# Substitutions in a minibinder against a Nanoarchaeota ASCH domain-containing protein

Target sequence: MKHLQFLRRYKDALLSGEKKLTIRTTKPNLRKGDTFIAHCGGRVIGKFKVIDIYLKKIKDITEEEAKLDGFSSKEELLRELRSYYRGLNENKEVVIIKFEPLEIFKDEISSEDFAWGGRKIDPVELAKLLLEKDDRLTEKHREYLEILIKEGSIRKAAIKLGGLNKRGIFRKILREGFIRLKRKGII

Starting binder, 90 residues: MSFKEEKMEEFEEFYELLKRDPDAFFERLRDFARSEFGPSEGLERFLDEVERTLRELLEEGRLEEAREYLEDVFYLFFFYMVFGEDLELR

Predicted structure:
Amino acid sequence: MKHLQFLRRYKDALLSGEKKLTIRTTKPNLRKGDTFIAHCGGRVIGKFKVIDIYLKKIKDITEEEAKLDGFSSKEELLRELRSYYRGLNENKEVVIIKFEPLEIFKDEISSEDFAWGGRKIDPVELAKLLLEKDDRLTEKHREYLEILIKEGSIRKAAIKLGGLNKRGIFRKILREGFIRLKRKGII
Amino acid sequence: MSFKEEKMEEFEEFYELLKRDPDAFFERLRDFARSEFGPSEGLERFLDEVERTLRELLEEGRLEEAREYLEDVFYLFFFYMVFGEDLELR
């Protein structure tokens, strides 16, 4: 499943389906016909389909493309692009991605809750469940989960291992274990 | 404490630092991101864009927009951590 993040200013235009185009400076890992989930300001907006992807010089962007991107005019779009990309000139090539909605979610679903299957999950409770039900945990990963349970939070457990830079270890173990248990129907 | 609550506490710490000492903020933000995702050319390019954008917003006195942009950066970090997609925010 592919996902795109949008600045929160585009939330209403995405929800209404009026925003059907985005301009990027690097080519994403997307192709014509792909489906993606749009996220905006920490909210899941919906499912979208890529209609077209092409390169274009900034000077060649049309008024129609600017309107599909969510702006009232090309002039307004260019002012916004220059605020985020210093040194843009009219000959710079950008990636145009055209898309259309497949399904807009009515309910406000947080991107974080969506990542956990639409559920609010406590990391310590997930760790306990993994220790009980996940038969693919290594001995090392079991040790880390036991530390997480004892310390009561990912933050404290990471500090116990030597610093906050260790939080990623716990998140990876929890994420991989969550996926395995979901595939088994346990979650 | 939920994953969401831990992220919000972390965000507030960063935002207060951004207001107090932008140079220290960017150094800490880069260390945080490298620790969470591992160093890469793509990450450094993204962090350079974040720094340029936030410094311009701060210079122009656009604090509300700077906070909102930083919130979106943190949502992108969470998103990248969970889904492993490309780092680009538009």

The target is an ASCH domain-containing protein from Nanoarchaeota. Every structure and outcome here comes from a model's prediction, and none from an experiment.

Binder helix 1 lies against a helical region of the target, where nonpolar Trp116, Ile154 and Leu174 sit near basic Arg155, Arg167 and Arg171. Binder helix 4 reaches target Ala115 and the strands carrying His3, Gln5 and His39. The binder's C-terminal tail runs past target Leu7, Arg24 to Thr26, Tyr84 and Tyr85.

Each candidate is made from, and compared with, the parent: the best design so far, initially the starting binder.

## The tail and the contacting helices

Candidate 1 combines E13K and L89H. In the parent, binder Glu13 on helix 1 forms a salt bridge with target Arg155, and Leu89 in the tail rests on target Gln5 and Leu7. The pair is predicted to weaken binding. No reliable bound pose emerges, and the parent stays. A positive charge facing arginine and a more polar tail residue are both plausible causes.

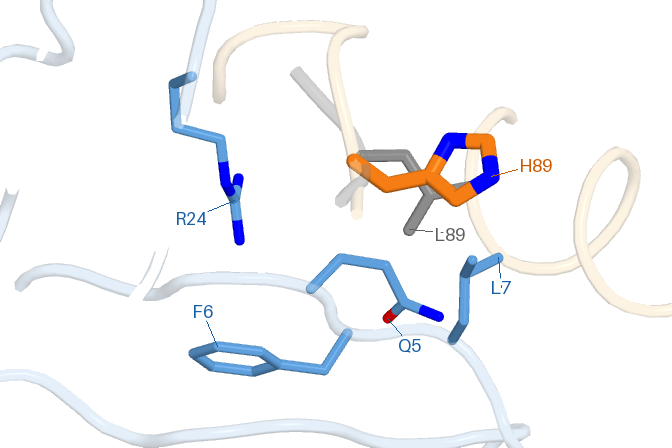
L89H near target Gln5, Phe6, Leu7 and Arg24, with the old side chain gray, the new one orange and target residues blue. Dashes in these pictures mark polar contacts in a single prediction; the text goes by what most predictions agree on, which may be fewer bonds.

Candidate 2 carries F83Y, E88L and L89I. Binder Phe83 on helix 4 contacts target His3 and Ala115. In the tail, Glu88 lies against target Arg24 and hydrogen-bonds to Thr26 and the Thr25 backbone, while binder Leu89 meets target Gln5 and Leu7. Incorporating these substitutions is expected to leave affinity about the same, so the parent is kept.

Binder Tyr83 now contacts target His3 and His39, while Leu88 and Ile89 only graze target Thr26 and Gln5, respectively. Binder Ser2 also picks up target Lys120. These new contacts may offset the looser tail.

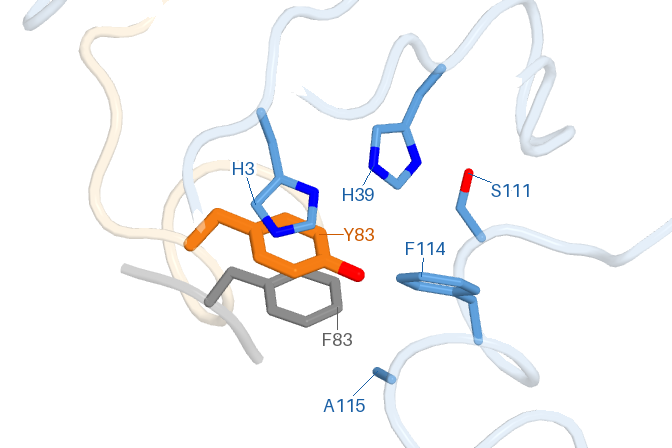
F83Y among target His3, His39, Ser111, Phe114 and Ala115.

Candidate 3 pairs F78V with R90K. Binder Phe78 on helix 4 sits against target Glu112 and Ala115, and the binder's terminal Arg90 against target Tyr84 and Tyr85. In our computational screen, the pair is predicted to leave binding essentially unchanged, and it is not carried forward. Binder Val78 scarcely reaches target Glu112, but Lys90 contacts target Ile23 and Leu81 and makes a backbone-to-backbone hydrogen bond with Leu7. The resettled tail may compensate for the smaller helix residue.

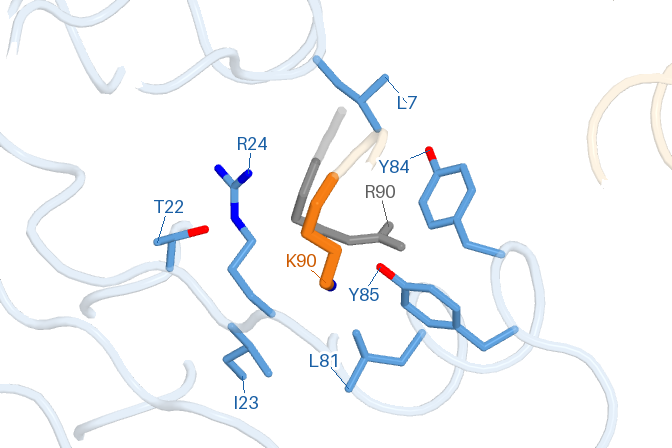
R90K with target Leu7, Ile23, Leu81, Tyr84 and Tyr85.

Candidate 4 carries E10G, E36N and F79Y. Binder Glu10 on helix 1 forms salt bridges with target Arg167 and Arg171, Glu36 on helix 2 brushes target Gly168 and Arg171, and Phe79 on helix 4 covers target His3, Gln5 and His39. Relative to the parent, the set is predicted to be detrimental to binding. The binder cannot be placed with confidence, and the set is dropped. Glycine removes a charge partner for the arginines and tends to destabilize helices, making E10G a suspect, though the other substitutions may contribute.

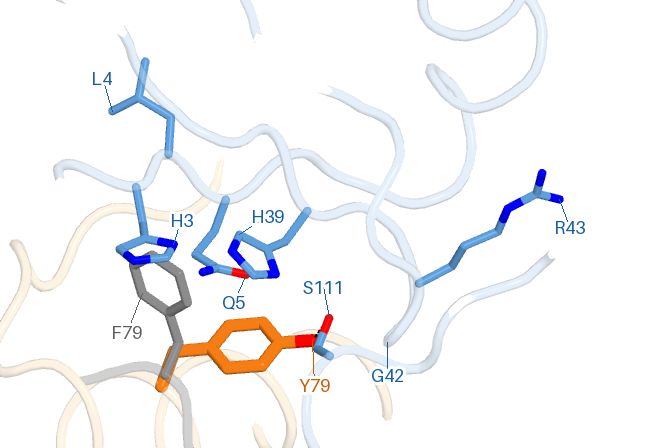
F79Y beside target His3, Gln5, His39 and Gly42.

Candidate 5 combines F3K, L89K and R90Y. Binder Phe3 on helix 1 nestles among target Trp116, Pro123, Ile154 and Leu174. In the tail, Leu89 touches target Gln5 and Leu7, and Arg90 touches target Tyr84 and Tyr85. The combination weakens modelled binding and is set aside. Its pose is too uncertain to show new contacts, but putting lysines where nonpolar side chains were packed is a likely cost.

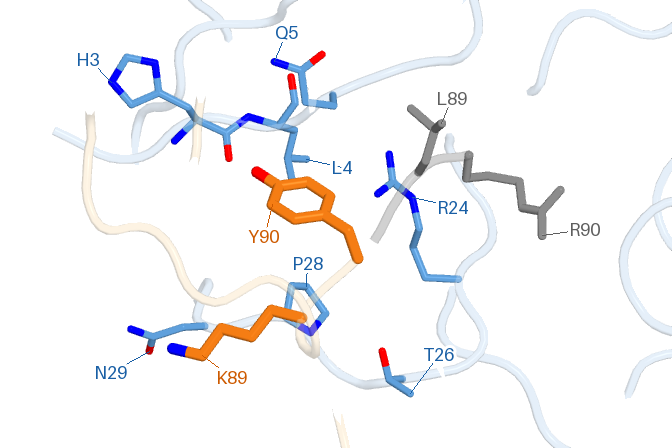
R90Y and L89K overlaid on the parent's pose, near target Gln5, Arg24, Thr26 and Pro28.

## Helix 1 and tail position 88

Candidate 6 makes E6L and E13D, both on helix 1. Binder Glu6 leans on target Ile154, and Glu13 pairs with target Arg155. Incorporating both is expected to reduce affinity. No dependable complex is obtained, and the parent stands. Leucine removes a negative charge near a basic surface, and the shorter aspartate may reach arginine less well; either could be responsible.

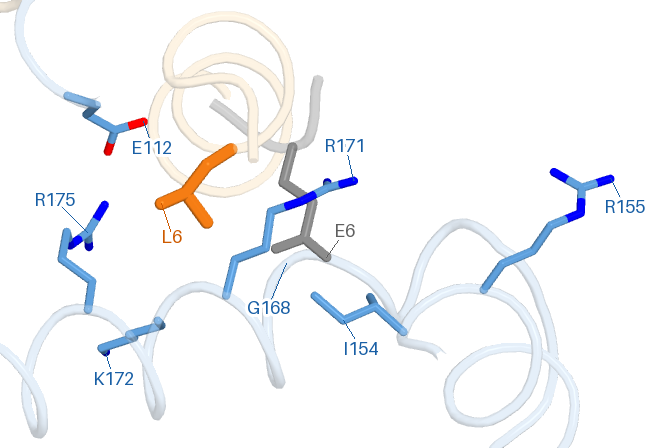
E6L with target Ile154, Arg155, Arg171 and Arg175.

Candidate 7 is E88I alone, replacing the binder glutamate that contacts target Arg24 and hydrogen-bonds to Thr25 and Thr26. Our screen predicts roughly unchanged binding, and the parent is retained. Binder Ile88 still lies against target Arg24 but lacks the hydrogen bonds, and binder Phe3 loses contact with target Ile154. Those bonds seem to add little net benefit, perhaps because water competes for them.

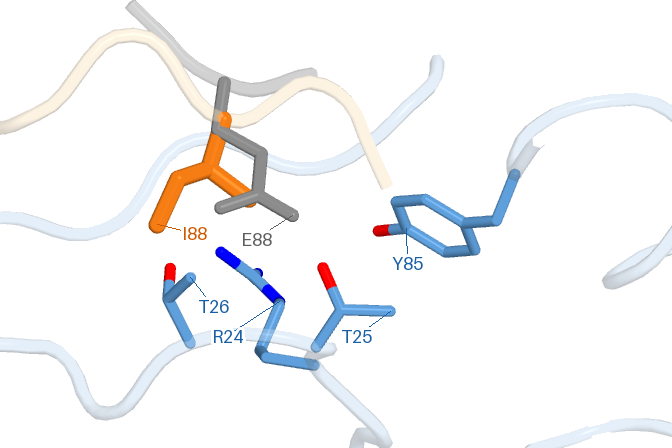
E88I beside target Arg24, Thr25, Thr26 and Tyr85.

Candidate 8 is F3V alone, replacing the binder ring that contacts target Trp116, Pro123, Ile154 and Leu174. Compared with the parent, it is computed to be detrimental to binding. The pose becomes uncertain, and Phe3 is kept. Valine is nonpolar but smaller and less suited to a helix, which suggests that hydrophobic character alone is not enough here. A need for bulk would also fit the lysine in candidate 5, which lacks the ring's broad nonpolar surface.

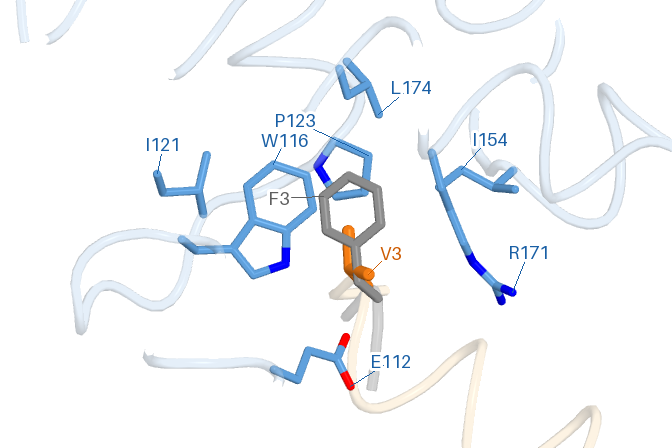
F3V among target Trp116, Pro123, Ile154 and Leu174.

Candidate 9 joins E71V and E88R. Binder Glu71 on helix 4 makes a salt bridge with target Arg8, while Glu88 engages target Arg24 to Thr26. The pair is predicted to weaken binding. It gives no trustworthy pose and is discarded. Since position 88 tolerates leucine and isoleucine, losing that glutamate is an unlikely explanation. Repulsion from target Arg24, or the missing bridge to Arg8, fits better.

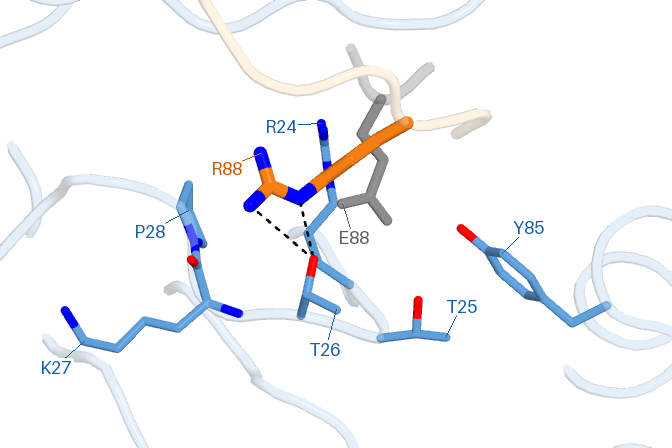
E88R near target Arg24, Thr25, Thr26 and Lys27.

## Helix 4 and the surrounding contacts

Candidate 10 is M81Q on helix 4, where the backbone of binder Met81 hydrogen-bonds to target Arg175. Incorporating it is not expected to alter affinity appreciably, so methionine stays. Binder Gln81 makes only glancing contact with target Arg175, while binder Asp72 gains a backbone hydrogen bond to target Gln5. The loss and gain may roughly cancel.

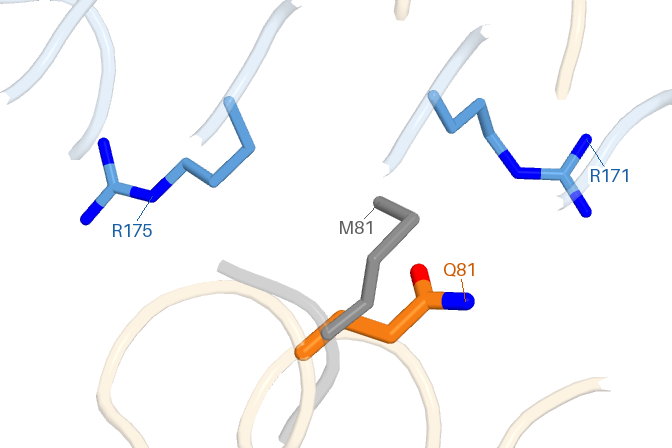
M81Q beside target Arg171 and Arg175.

Candidate 11 carries E6R and E56Q. Binder Glu6 touches target Ile154, while Glu56 on binder helix 3 has no consistent target contact. In our screen, the pair is predicted to weaken binding. Its placement is unresolved, and the parent remains. Both candidates that remove the acid at position 6 fare worse, consistent with a preference for negative charge near the target's arginines, although neither isolates that substitution.

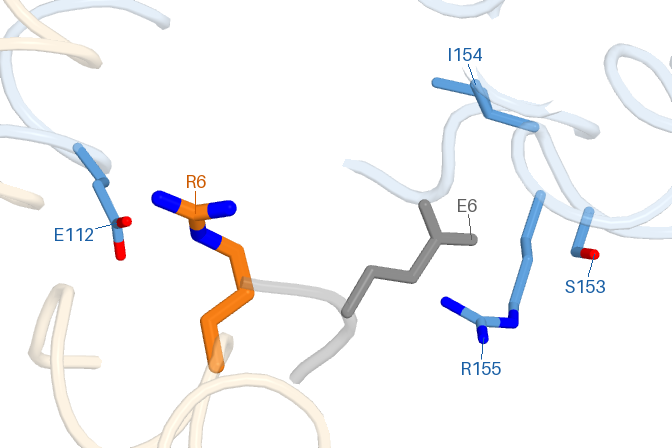
E6R overlaid on the parent's pose, with target Glu112, Ser153, Ile154 and Arg155.

Candidate 12 makes F79H and V82M on helix 4. Binder Phe79 covers target His3, Gln5 and His39, and Val82 just reaches target Ala115 and Arg175. Relative to the parent, the pair is predicted to be beneficial for binding, and this candidate becomes the parent.

Binder Met82 settles against target Ala115, Trp116 and Arg175, while His79 retains only target His3. Elsewhere, binder Arg52 gains contact with target Tyr85 and a hydrogen bond to the Tyr84 backbone, and binder Glu85 meets target Lys2. The long, flexible methionine plausibly fills space that valine leaves open, but the two substitutions' contributions cannot be separated.

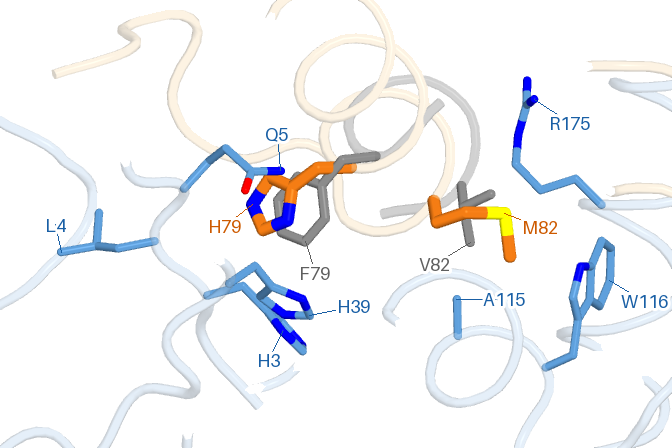
F79H and V82M with target His3, Gln5, His39, Ala115, Trp116 and Arg175.

Candidate 13 is L89V in the tail, where the new parent's leucine contacts target Gln5, Phe6 and Leu7. The substitution weakens predicted binding, and leucine is kept. Valine touches the same residues, but the contacts just gained by binder Arg52 and Glu85 disappear. The local contacts do not explain the result. A shorter side chain may shift how the binder sits, which would fit the tolerance of the larger isoleucine in candidate 2.

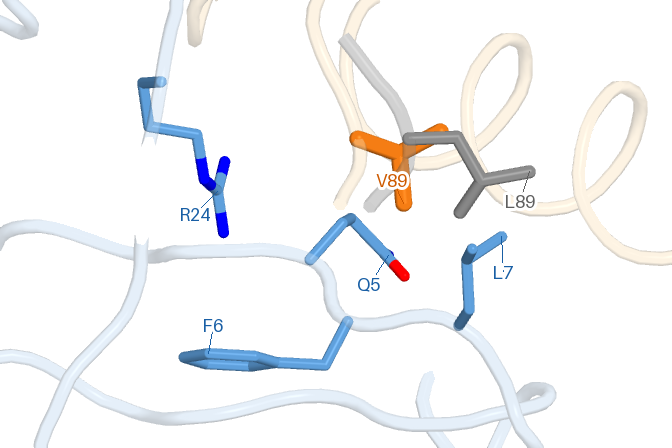
L89V beside target Gln5, Phe6, Leu7 and Arg24.

Candidate 14 is Y75R on helix 4, where binder Tyr75 lies over target Gly41 and Gly42. Incorporating it is expected to boost affinity, and it joins F79H and V82M in the parent.

Binder Arg75 keeps the glycine contacts, although it comes near the like charge of target Arg8. Binder Lys7 gains packing and a salt bridge with target Glu112, and binder Glu56 pairs with target Arg86. Meanwhile, binder Arg52 lets go of target Tyr84 and Tyr85, and binder Glu68 of target Arg8. Nothing at position 75 clearly accounts for the gain, which may come from a shift that allows the distant salt bridges.

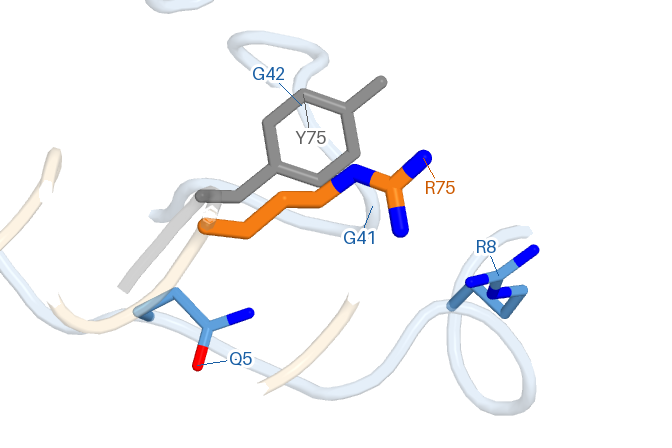
Y75R with target Gln5, Arg8, Gly41 and Gly42.

## Helices 1 and 2

Candidate 15 combines K7Y, F11A and F32W. On binder helix 1, Lys7 lies against target Glu112 in a salt bridge, and Phe11 has no lasting target contact. Binder Phe32 on helix 2 skims target Arg171. In our screen, the set is predicted to strengthen binding greatly, and all three are carried forward.

Binder Tyr7 rests on target Arg171, while binder Ala11 stays off the interface and Trp32 still only skims that arginine. Binder Ser2 and the Phe3 backbone gain hydrogen bonds to target Glu112, and Phe3 trades target Ile121, Asp122 and Pro123 for Ile154. Aromatic rings pack well against arginine, and the size changes at positions 11 and 32 may reseat helix 1. No single substitution can be given the credit.

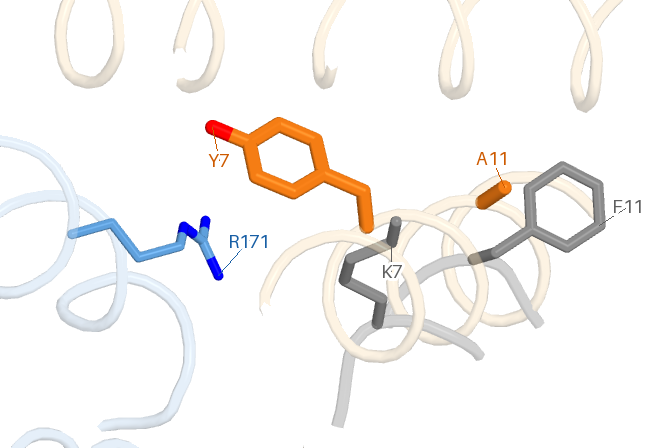
K7Y and F11A with target Arg171, the previous binder overlaid on the new pose.

## The whole interface

Candidate 15 is the best design overall, carrying K7Y, F11A, F32W, Y75R, F79H and V82M. It is predicted to bind far better than the starting binder, with a confidently modelled interface.

Final sequence: MSFKEEYMEEAEEFYELLKRDPDAFFERLRDWARSEFGPSEGLERFLDEVERTLRELLEEGRLEEAREYLEDVFRLFFHYMMFGEDLELR

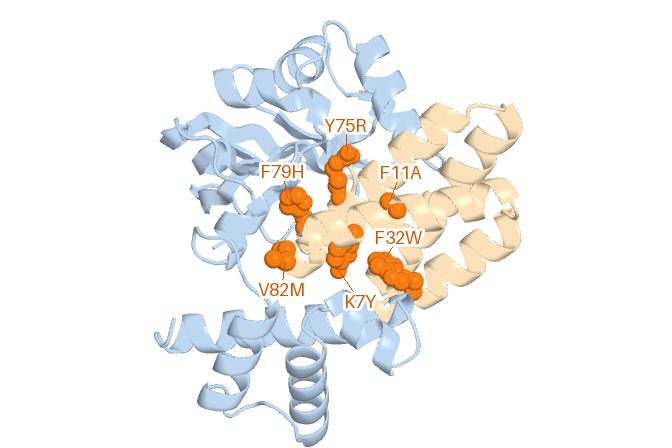
The final complex, with the target pale blue, the binder pale orange and side chains that differ from the start as orange spheres.

On binder helix 1, the predictions favor a large nonpolar ring at position 3 against target Trp116, Ile154 and Leu174. Around it, binder glutamates 6, 9, 10 and 13, with Glu36 from helix 2, complement target Arg155, Arg167 and Arg171. Binder Tyr7 is favored in the company of Ala11 and Trp32.

On binder helix 4, they favor Arg75 and the pairing of His79 with Met82. In the final model, the histidine hydrogen-bonds to target Gln5 and the methionine reaches target Ala115 and Trp116, while an aromatic ring at binder position 83 covers target His3 and His39. In the tail, position 89 appears to need a nonpolar side chain of leucine's size, whereas position 88 accepts either glutamate or an aliphatic residue.

The clearest changes to avoid are shrinking binder Phe3 or Leu89 to valine. With less certainty, because these substitutions come in combinations, the predictions also disfavor removing or reversing the negative charges on helix 1 that face the target's arginines, and placing positive charge at binder positions 3, 88 or 89.